The target is Large polyvalent protein associated domain-containing protein, from Bacteroidales.

Target sequence: MNKKSQIYEFNPQVYPFRLWVCINPSLEDLQDKYYALTDNMERTDFTPDILNRDTFCIATCIPVSDKESGWAGILCSIFRKDKMSVGITAHEASHITDFISDSFGVGGFSFDDGEARAYIVQWAADCIWKVKSGKFKN

Starting minibinder: SEEEARAKLAEYRAELPENRAKIAEWMAGNNEDVRQAGRRLHELADEVERLAAQGEDVSRLIGFFEFVRKFSTLMVYRVEAEEARAQ

In silico complex, binder last:
Amino acid sequence: MNKKSQIYEFNPQVYPFRLWVCINPSLEDLQDKYYALTDNMERTDFTPDILNRDTFCIATCIPVSDKESGWAGILCSIFRKDKMSVGITAHEASHITDFISDSFGVGGFSFDDGEARAYIVQWAADCIWKVKSGKFKN
Amino acid sequence: SEEEARAKLAEYRAELPENRAKIAEWMAGNNEDVRQAGRRLHELADEVERLAAQGEDVSRLIGFFEFVRKFSTLMVYRVEAEEARAQ
């Protein structure tokens, strides 16, 4: 069985979740590692339609739970690394921030001011860009 | 409606003692990541009760309690995984 996906894990420290950024995502590799999460945090099987909702998708963000560690978080899968621009990175960072807001702070419990939200967007974008660029020190 | 919102808030408040017991278990556990998450949940539960005592809006309180419930659900998955590895 050939392992194709490269998965990098990031810890935001402040919130009890992980961000995973994946290059060369494959259904088999992702199904082996993750459950998908519903809006109510119920674990479901990771299926092909979850990965490929759009035919023009360069990257996706999906809420997941790691089968081995039990940590929940967001899986950002990069399908088209060469097409991954700064703008698309910001787009995906916004989705990650929306997940955090919807799942950890409805009504802005931790994120109801603009600075806290901006910080999470910045952090997520930096994580994605480190993986896309291969520069983990910057 | 306000009546539905108040009923939902009462339900969440009735659940809080059980949630606090779980949080205390996590704070006393052997895993540092679980202890940190437990401490964060403890602080959040205290903050939600403080806001409720101060007369915070019912809809906002519901959102804060839903956050505590979701966070607690995710922590259960984390603890289950730790227990499975120990076996």
């Amino acid at each position: 069985m050939n392992k194709k996906s490269q998965i990098y894990e990031f810890n935001p420290q402040v919130y009890p979740f992980r961000l995973w950024v994946c290059i060369n995502p494959s259904l088999e590799d992702l199904q082996d590692k993750y459950y998908a999460l519903t809006d109510n945090m119920e674990r479901t099987d990771f299926t092909p339609d979850i990965l490929n909702r759009d035919t023009f998708c360069i990257a996706t963000c999906i809420p997941v739970s790691d089968k081995e560690s039990g940590w929940a978080g967001i899986l950002c899968s990069i399908f088209r690394k060469d097409k991954m621009s700064v703008g698309i990175t910001a787009h995906e960072a916004s989705h990650i921030t929306d997940f955090i807001s919807d799942s950890f702070g409805v009504g802005g419990f931790s994120f109801d001011d603009g600075e806290a939200r901006a910080y999470i967007v910045q952090w997520a974008a930096d994580c994605i860009w480190k993986v896309k660029s291969g520069k983990f020190k910057n | 409606s306000e009546e539905e919102a108040r009923a939902k808030l009462a339900e969440y408040r009735a659940e809080l003692p059980e949630n606090r017991a779980k949080i205390a278990e996590w704070m006393a556990g052997n895993n540092e990541d679980v202890r940190q998450a437990g401490r964060r949940l403890h602080e959040l539960a205290d903050e939600v009760e403080r806001l409720a005592a101060q007369g915070e809006d019912v809809s906002r309180l519901i959102g804060f309690f839903e956050f505590v419930r979701k966070f607690s659900t995710l922590m259960v998955y984390r603890v289950e995984a730790e227990e499975a590895r120990a076996q």

Every structure and binding outcome described here is computed rather than measured.

The first round applies L74I+Y77L+V48W+A81S to the starting binder and, per the prediction, severely compromises binding. Beforehand, binder L74 rests against target M41, A72 and F104, while binder Y77 lies on target R43 and hydrogen-bonds to the M41 backbone. A leucine side chain cannot make that bond, but the variant has no reliable placement, and no single substitution can be blamed.

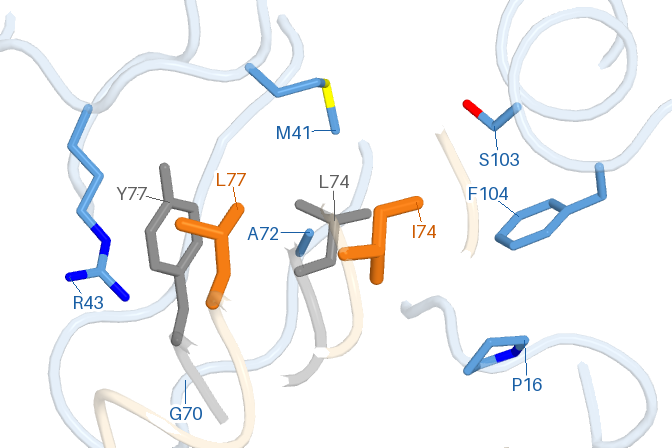
L74I+Y77L near target M41, R43 and F104, with old side chains gray, new ones orange and target residues blue. Dashes in these pictures mark polar contacts in a single prediction; the discussion ignores those that don't recur across predictions.

As for R40Q+F64V+L74V+Y77D, the binder ends up with far worse predicted binding. No convincing complex forms. Valine offers less surface than binder F64 presents to target F109, and aspartate lacks the ring and reach of binder Y77, so lost packing is a plausible cause.

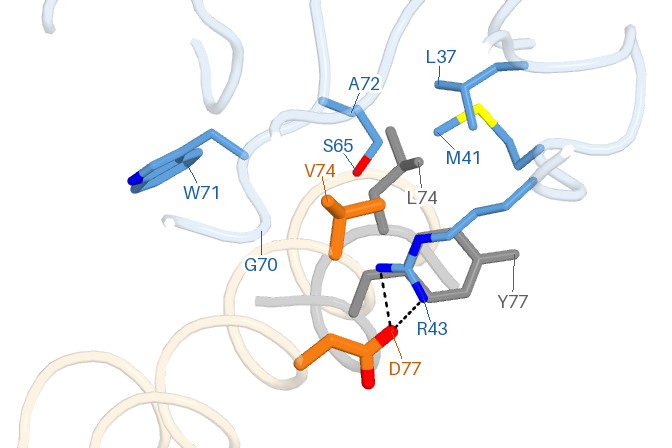
L74V+Y77D beside target M41, R43 and A72.

The F64K+F67V+A81E variant is expected to be much less able to bind. Binder F64 and F67 both meet target F109 in the starting design, and binder A81 touches target S69. Removing both rings while adding charges may disrupt this packing, though the variant's position is too uncertain to tell.

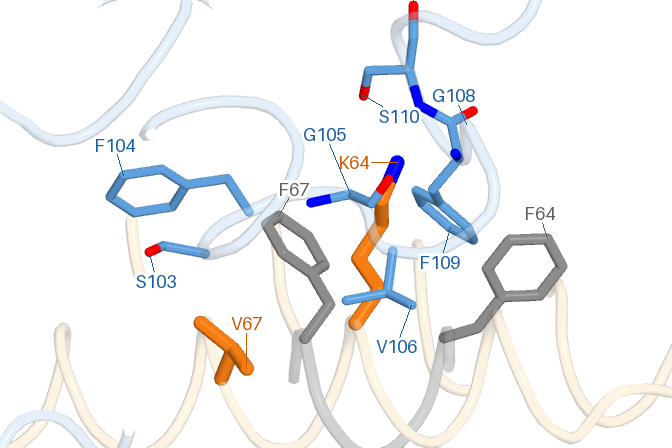
F64K+F67V overlaid on the earlier pose, near target F104, G105 and F109.

In the next round, G63I+K70Q+L74H+A81T appears to weaken modelled binding sharply. Binder K70 originally lies along target M41 and S103 and hydrogen-bonds to the backbone of target D102. The shorter, uncharged glutamine may not substitute for it, but there is no dependable structure to separate this from the other changes.

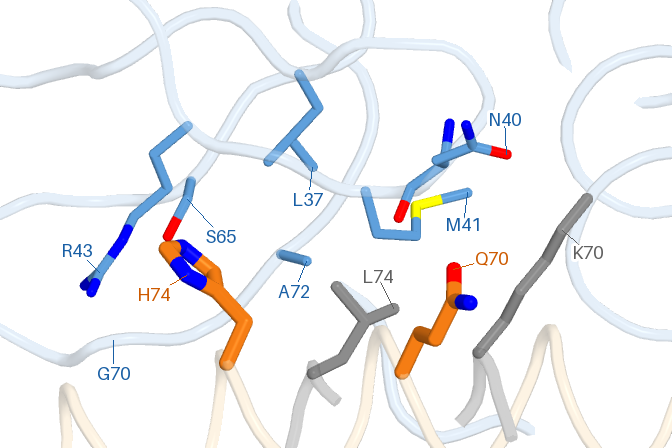
K70Q+L74H overlaid on the earlier pose, near target N40, M41 and A72.

With F67Y alone, the binder is predicted to bind about as well as before. The ring keeps target F104 and G105 but trades F109 for S103. Elsewhere, binder R69 gains a hydrogen bond to target N40, while binder L44 and E47 leave target F109 and binder D33 leaves target W71. Gains and losses seem to cancel.

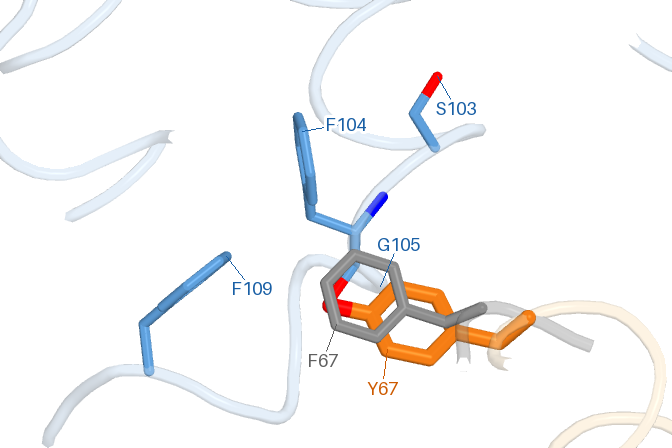
F67Y among target S103, F104, G105 and F109.

The R40L+G63K+F67E variant is likewise expected to be about as able to bind as the starting design. The binder shifts, setting E67 against target V106, while its L40 and K63 find no lasting partner. An aromatic ring at binder position 67 thus seems dispensable. The starting sequence remains the best design so far.

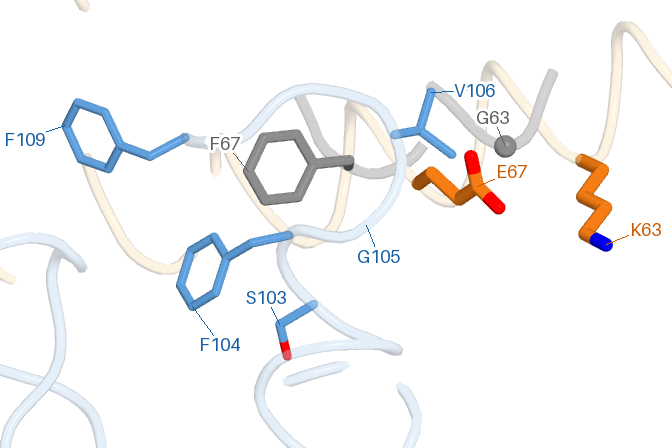
G63K+F67E near target F104, V106 and F109.

Per the calculation, L44R+F67Q+F71M appears to boost binding, and it becomes the best design so far. Binder Q67 replaces ring packing with a hydrogen bond to the backbone of target S101. Flexible binder M71 settles on target F104, where the phenylalanine met target P16. Binder position 44 loses its hold on target F109, and binder R78 its bond to the target S69 backbone. An amide suits exposed backbone, which may help, but the gain belongs to the whole set.

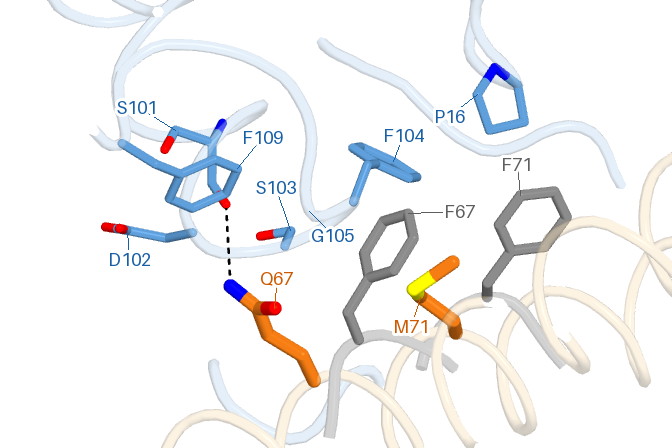
F67Q+F71M near target P16, S101 and F104.

As for Y12K, the binder ends up with better predicted binding, and the substitution is kept. Neither side chain at this position in the binder's first helix steadily touches the target. Binder R40 and R69 gain hydrogen bonds to the backbones of target V14 and N40, respectively, so the effect is presumably indirect.

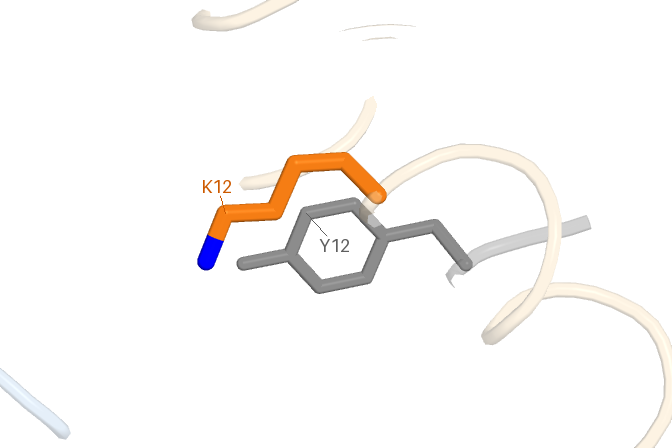
Y12K, with no target residue close enough to draw.

The N31D+D33E+R40Y+L74A variant is expected to be better able to bind, and it is carried forward. On the second helix, binder Y40 gives up arginine's bond to target V14, lies against target Y15 and P16, and hydrogen-bonds to the target F104 backbone. Tyrosine seems suited to a site offering both rings and polar backbone. Binder E33, longer than the by now disengaged aspartate, forms a salt bridge with target R18 and touches target W71.

Binder D31, in a loop, makes no steady contact, and binder A74 only grazes target G70 and A72. The small alanine may let its neighbors approach, since binder A37, M75 and R78 gain contacts with target P16, W71 and G70, respectively. None of these substitutions is tested alone.

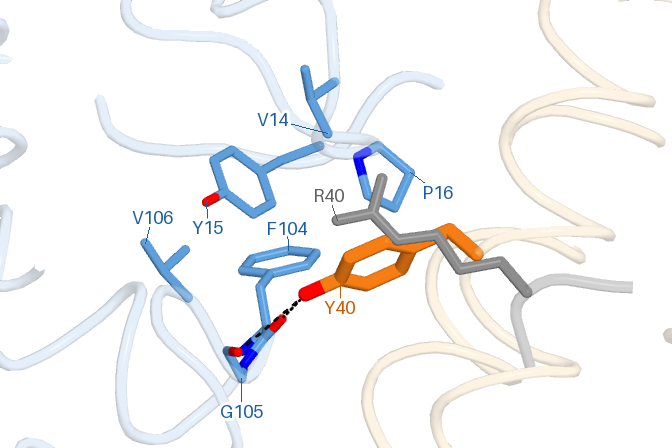
R40Y beside target V14, Y15, P16 and F104.

In the model, G29S appears to be neutral and is not retained. This binder loop position has no persistent contact with the target as either glycine or serine.

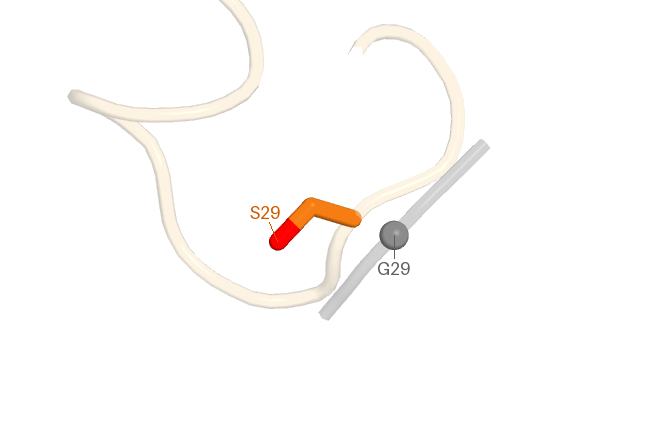
G29S, with no target residue within drawing range.

With A37L+Y40E+L51F+R78Q, predicted binding ends up far worse. Binder L37 still meets target P16, but binder E40 loses the tyrosine's contacts, and binder F51 lacks the leucine's contact with target F109. Binder Q78 stays on target W71 without the bonds to the target S69 and G70 backbone. The interface probably loosens along both contacting helices.

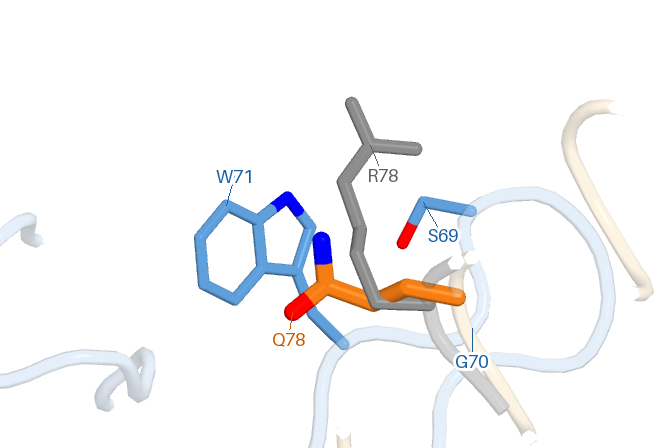
R78Q beside target S69, G70 and W71.

The Y40I+R44L+K70H+A81I variant is computed to be far less able to bind. In the best design so far, binder R44 now rests on target F109, and binder K70 forms a salt bridge with target D102 and bonds to the target D39 backbone. Histidine is shorter and mostly neutral, and isoleucine lacks tyrosine's hydroxyl. Lost polar anchors are a likely cause, although no trustworthy pose emerges.

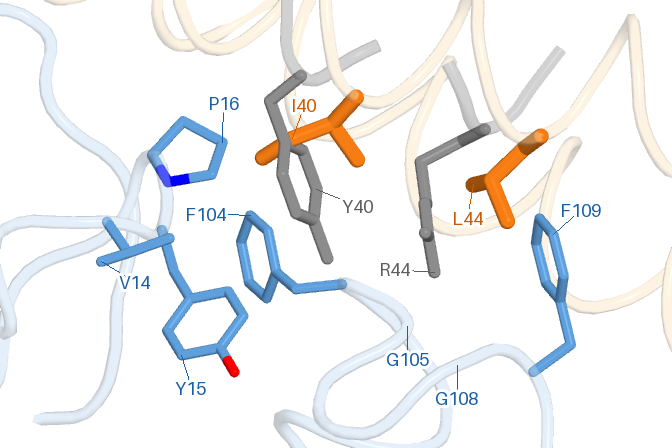
Y40I+R44L overlaid on the earlier pose, near target Y15, P16 and F109.

Per the prediction, R69Q+Y77T+R85A greatly compromises binding, leaving the binder without a settled position. Binder R85 only brushes the target beforehand, whereas binder R69 and Y77 bond to the backbones of target N40 and M41. Those changes are the likelier causes, particularly as threonine is much shorter than tyrosine.

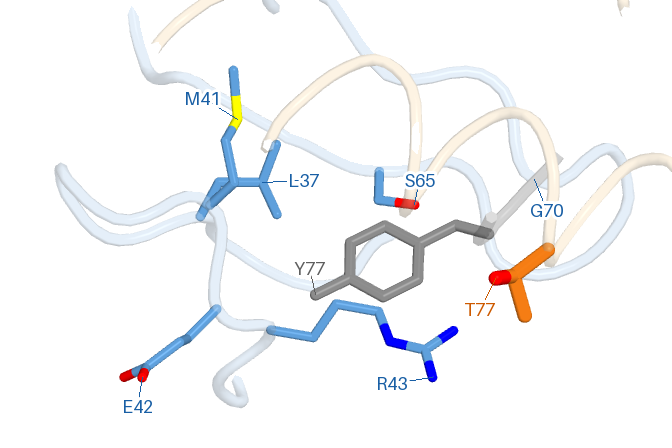
Y77T overlaid on the earlier pose, near target M41 and R43.

As for K70L+M75E+R78W, the binder ends up binding much worse in the model. It docks differently, with L70 on target V106 and A116, and W78 on target V14, Y15, P16 and W71. Binder E75 loses methionine's contact with target W71. The new hydrophobic packing apparently cannot repay the lost salt bridge and backbone bonds.

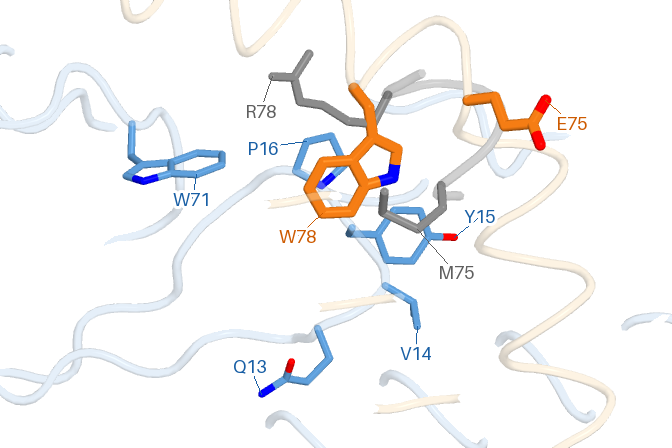
M75E+R78W near target Y15, P16 and W71, with the old binder overlaid on the new pose.

The E47Y+V68Q+R78Y variant is expected to leave the binder far less able to bind. Previously binder E47 touches target F109, binder V68 has no steady partner, and binder R78 follows target S69 through W71. A rigid ring may imitate arginine poorly there, but the modelled arrangement is too uncertain to confirm it.

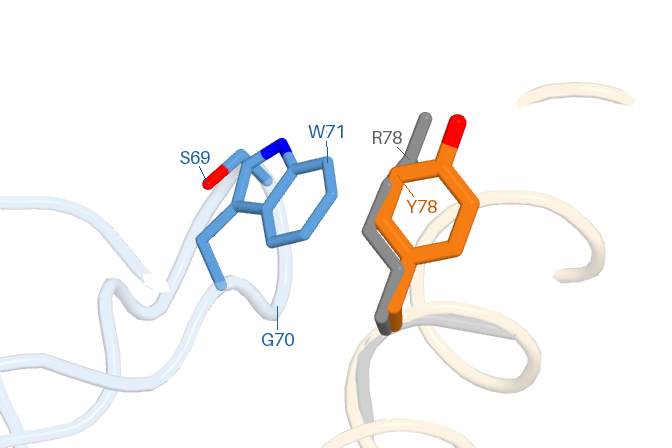
R78Y near target S69, G70 and W71.

By the calculation, R44Y alone appears to damage binding severely. Arginine lies on target F109, whereas tyrosine makes no stable contact. The loss spreads along the helix: binder E33 leaves target R18 and W71, and binder A37 leaves target P16. Since leucine also reaches target F109 in the starting design, the trouble may be the ring's shape more than the missing charge.

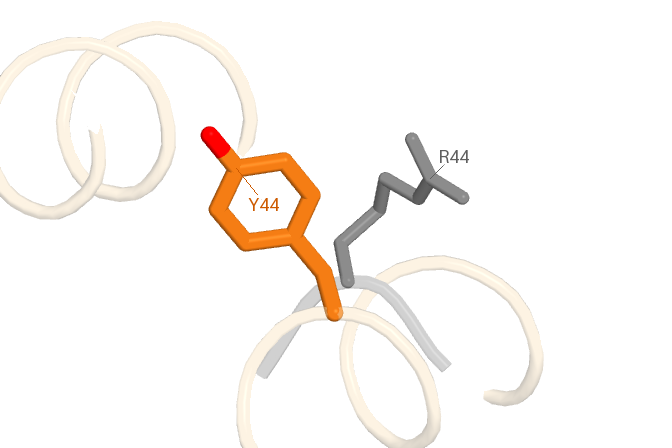
R44Y, with the old binder overlaid on the new pose and no target residue near enough to draw.

With Q36E+Y40E+T73K+A81P, the binder ends up with far weaker predicted binding. Binder E36 loses glutamine's hydrogen bond to the target Q13 backbone, plausibly because a carboxylate cannot donate one, and binder E40 merely skims target V14. Binder K73 keeps the contact with target M41, but binder P81 leaves target S69 and may distort its own helix. Binder R69 and R78 also lose bonds to the target backbone.

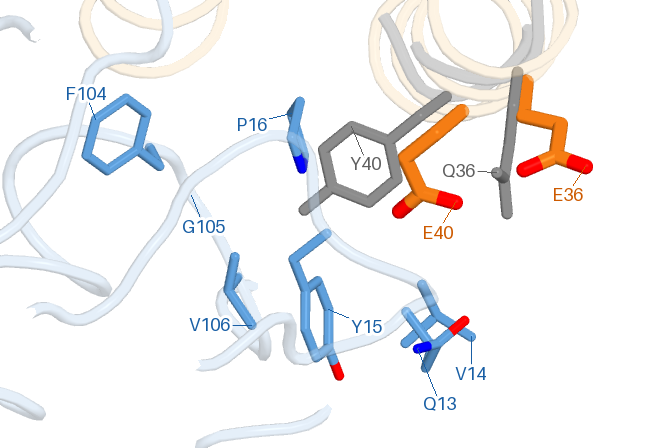
Q36E+Y40E near target Q13, V14, Y15 and P16.

The best design overall carries Y12K+N31D+D33E+R40Y+L44R+F67Q+F71M+L74A. It is predicted to bind far better than the starting design, through a confidently modelled interface.

Final sequence: SEEEARAKLAEKRAELPENRAKIAEWMAGNDEEVRQAGRYLHERADEVERLAAQGEDVSRLIGFFEQVRKMSTAMVYRVEAEEARAQ

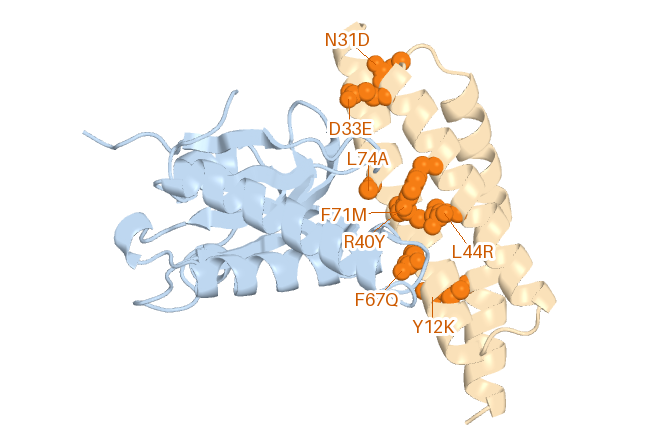
The final complex, with the target pale blue, the binder pale orange and substituted side chains as orange spheres.

The predictions favor a binder that covers the target's exposed rings while hydrogen-bonding to the backbone around them. On the binder's second helix, that means glutamate at 33 for target R18, an amide at 36 for target Q13, and tyrosine at 40 for target Y15, P16 and F104. Binder R44, E47, V48 and L51 join F64 in packing around target F109.

On the binder's third helix, the predictions favor glutamine at 67, methionines at 71 and 75 for target F104 and W71, and the long hydrogen-bond donors R69, K70, Y77 and R78. Binder E80 pairs with target R43, and alanine suffices at binder positions 74 and 81.

The clearest thing to avoid is tyrosine at binder position 44. The predictions also disfavor glutamate at 40 and replacement of binder K70, Y77, R78 or A81, though that evidence comes only from combined substitutions.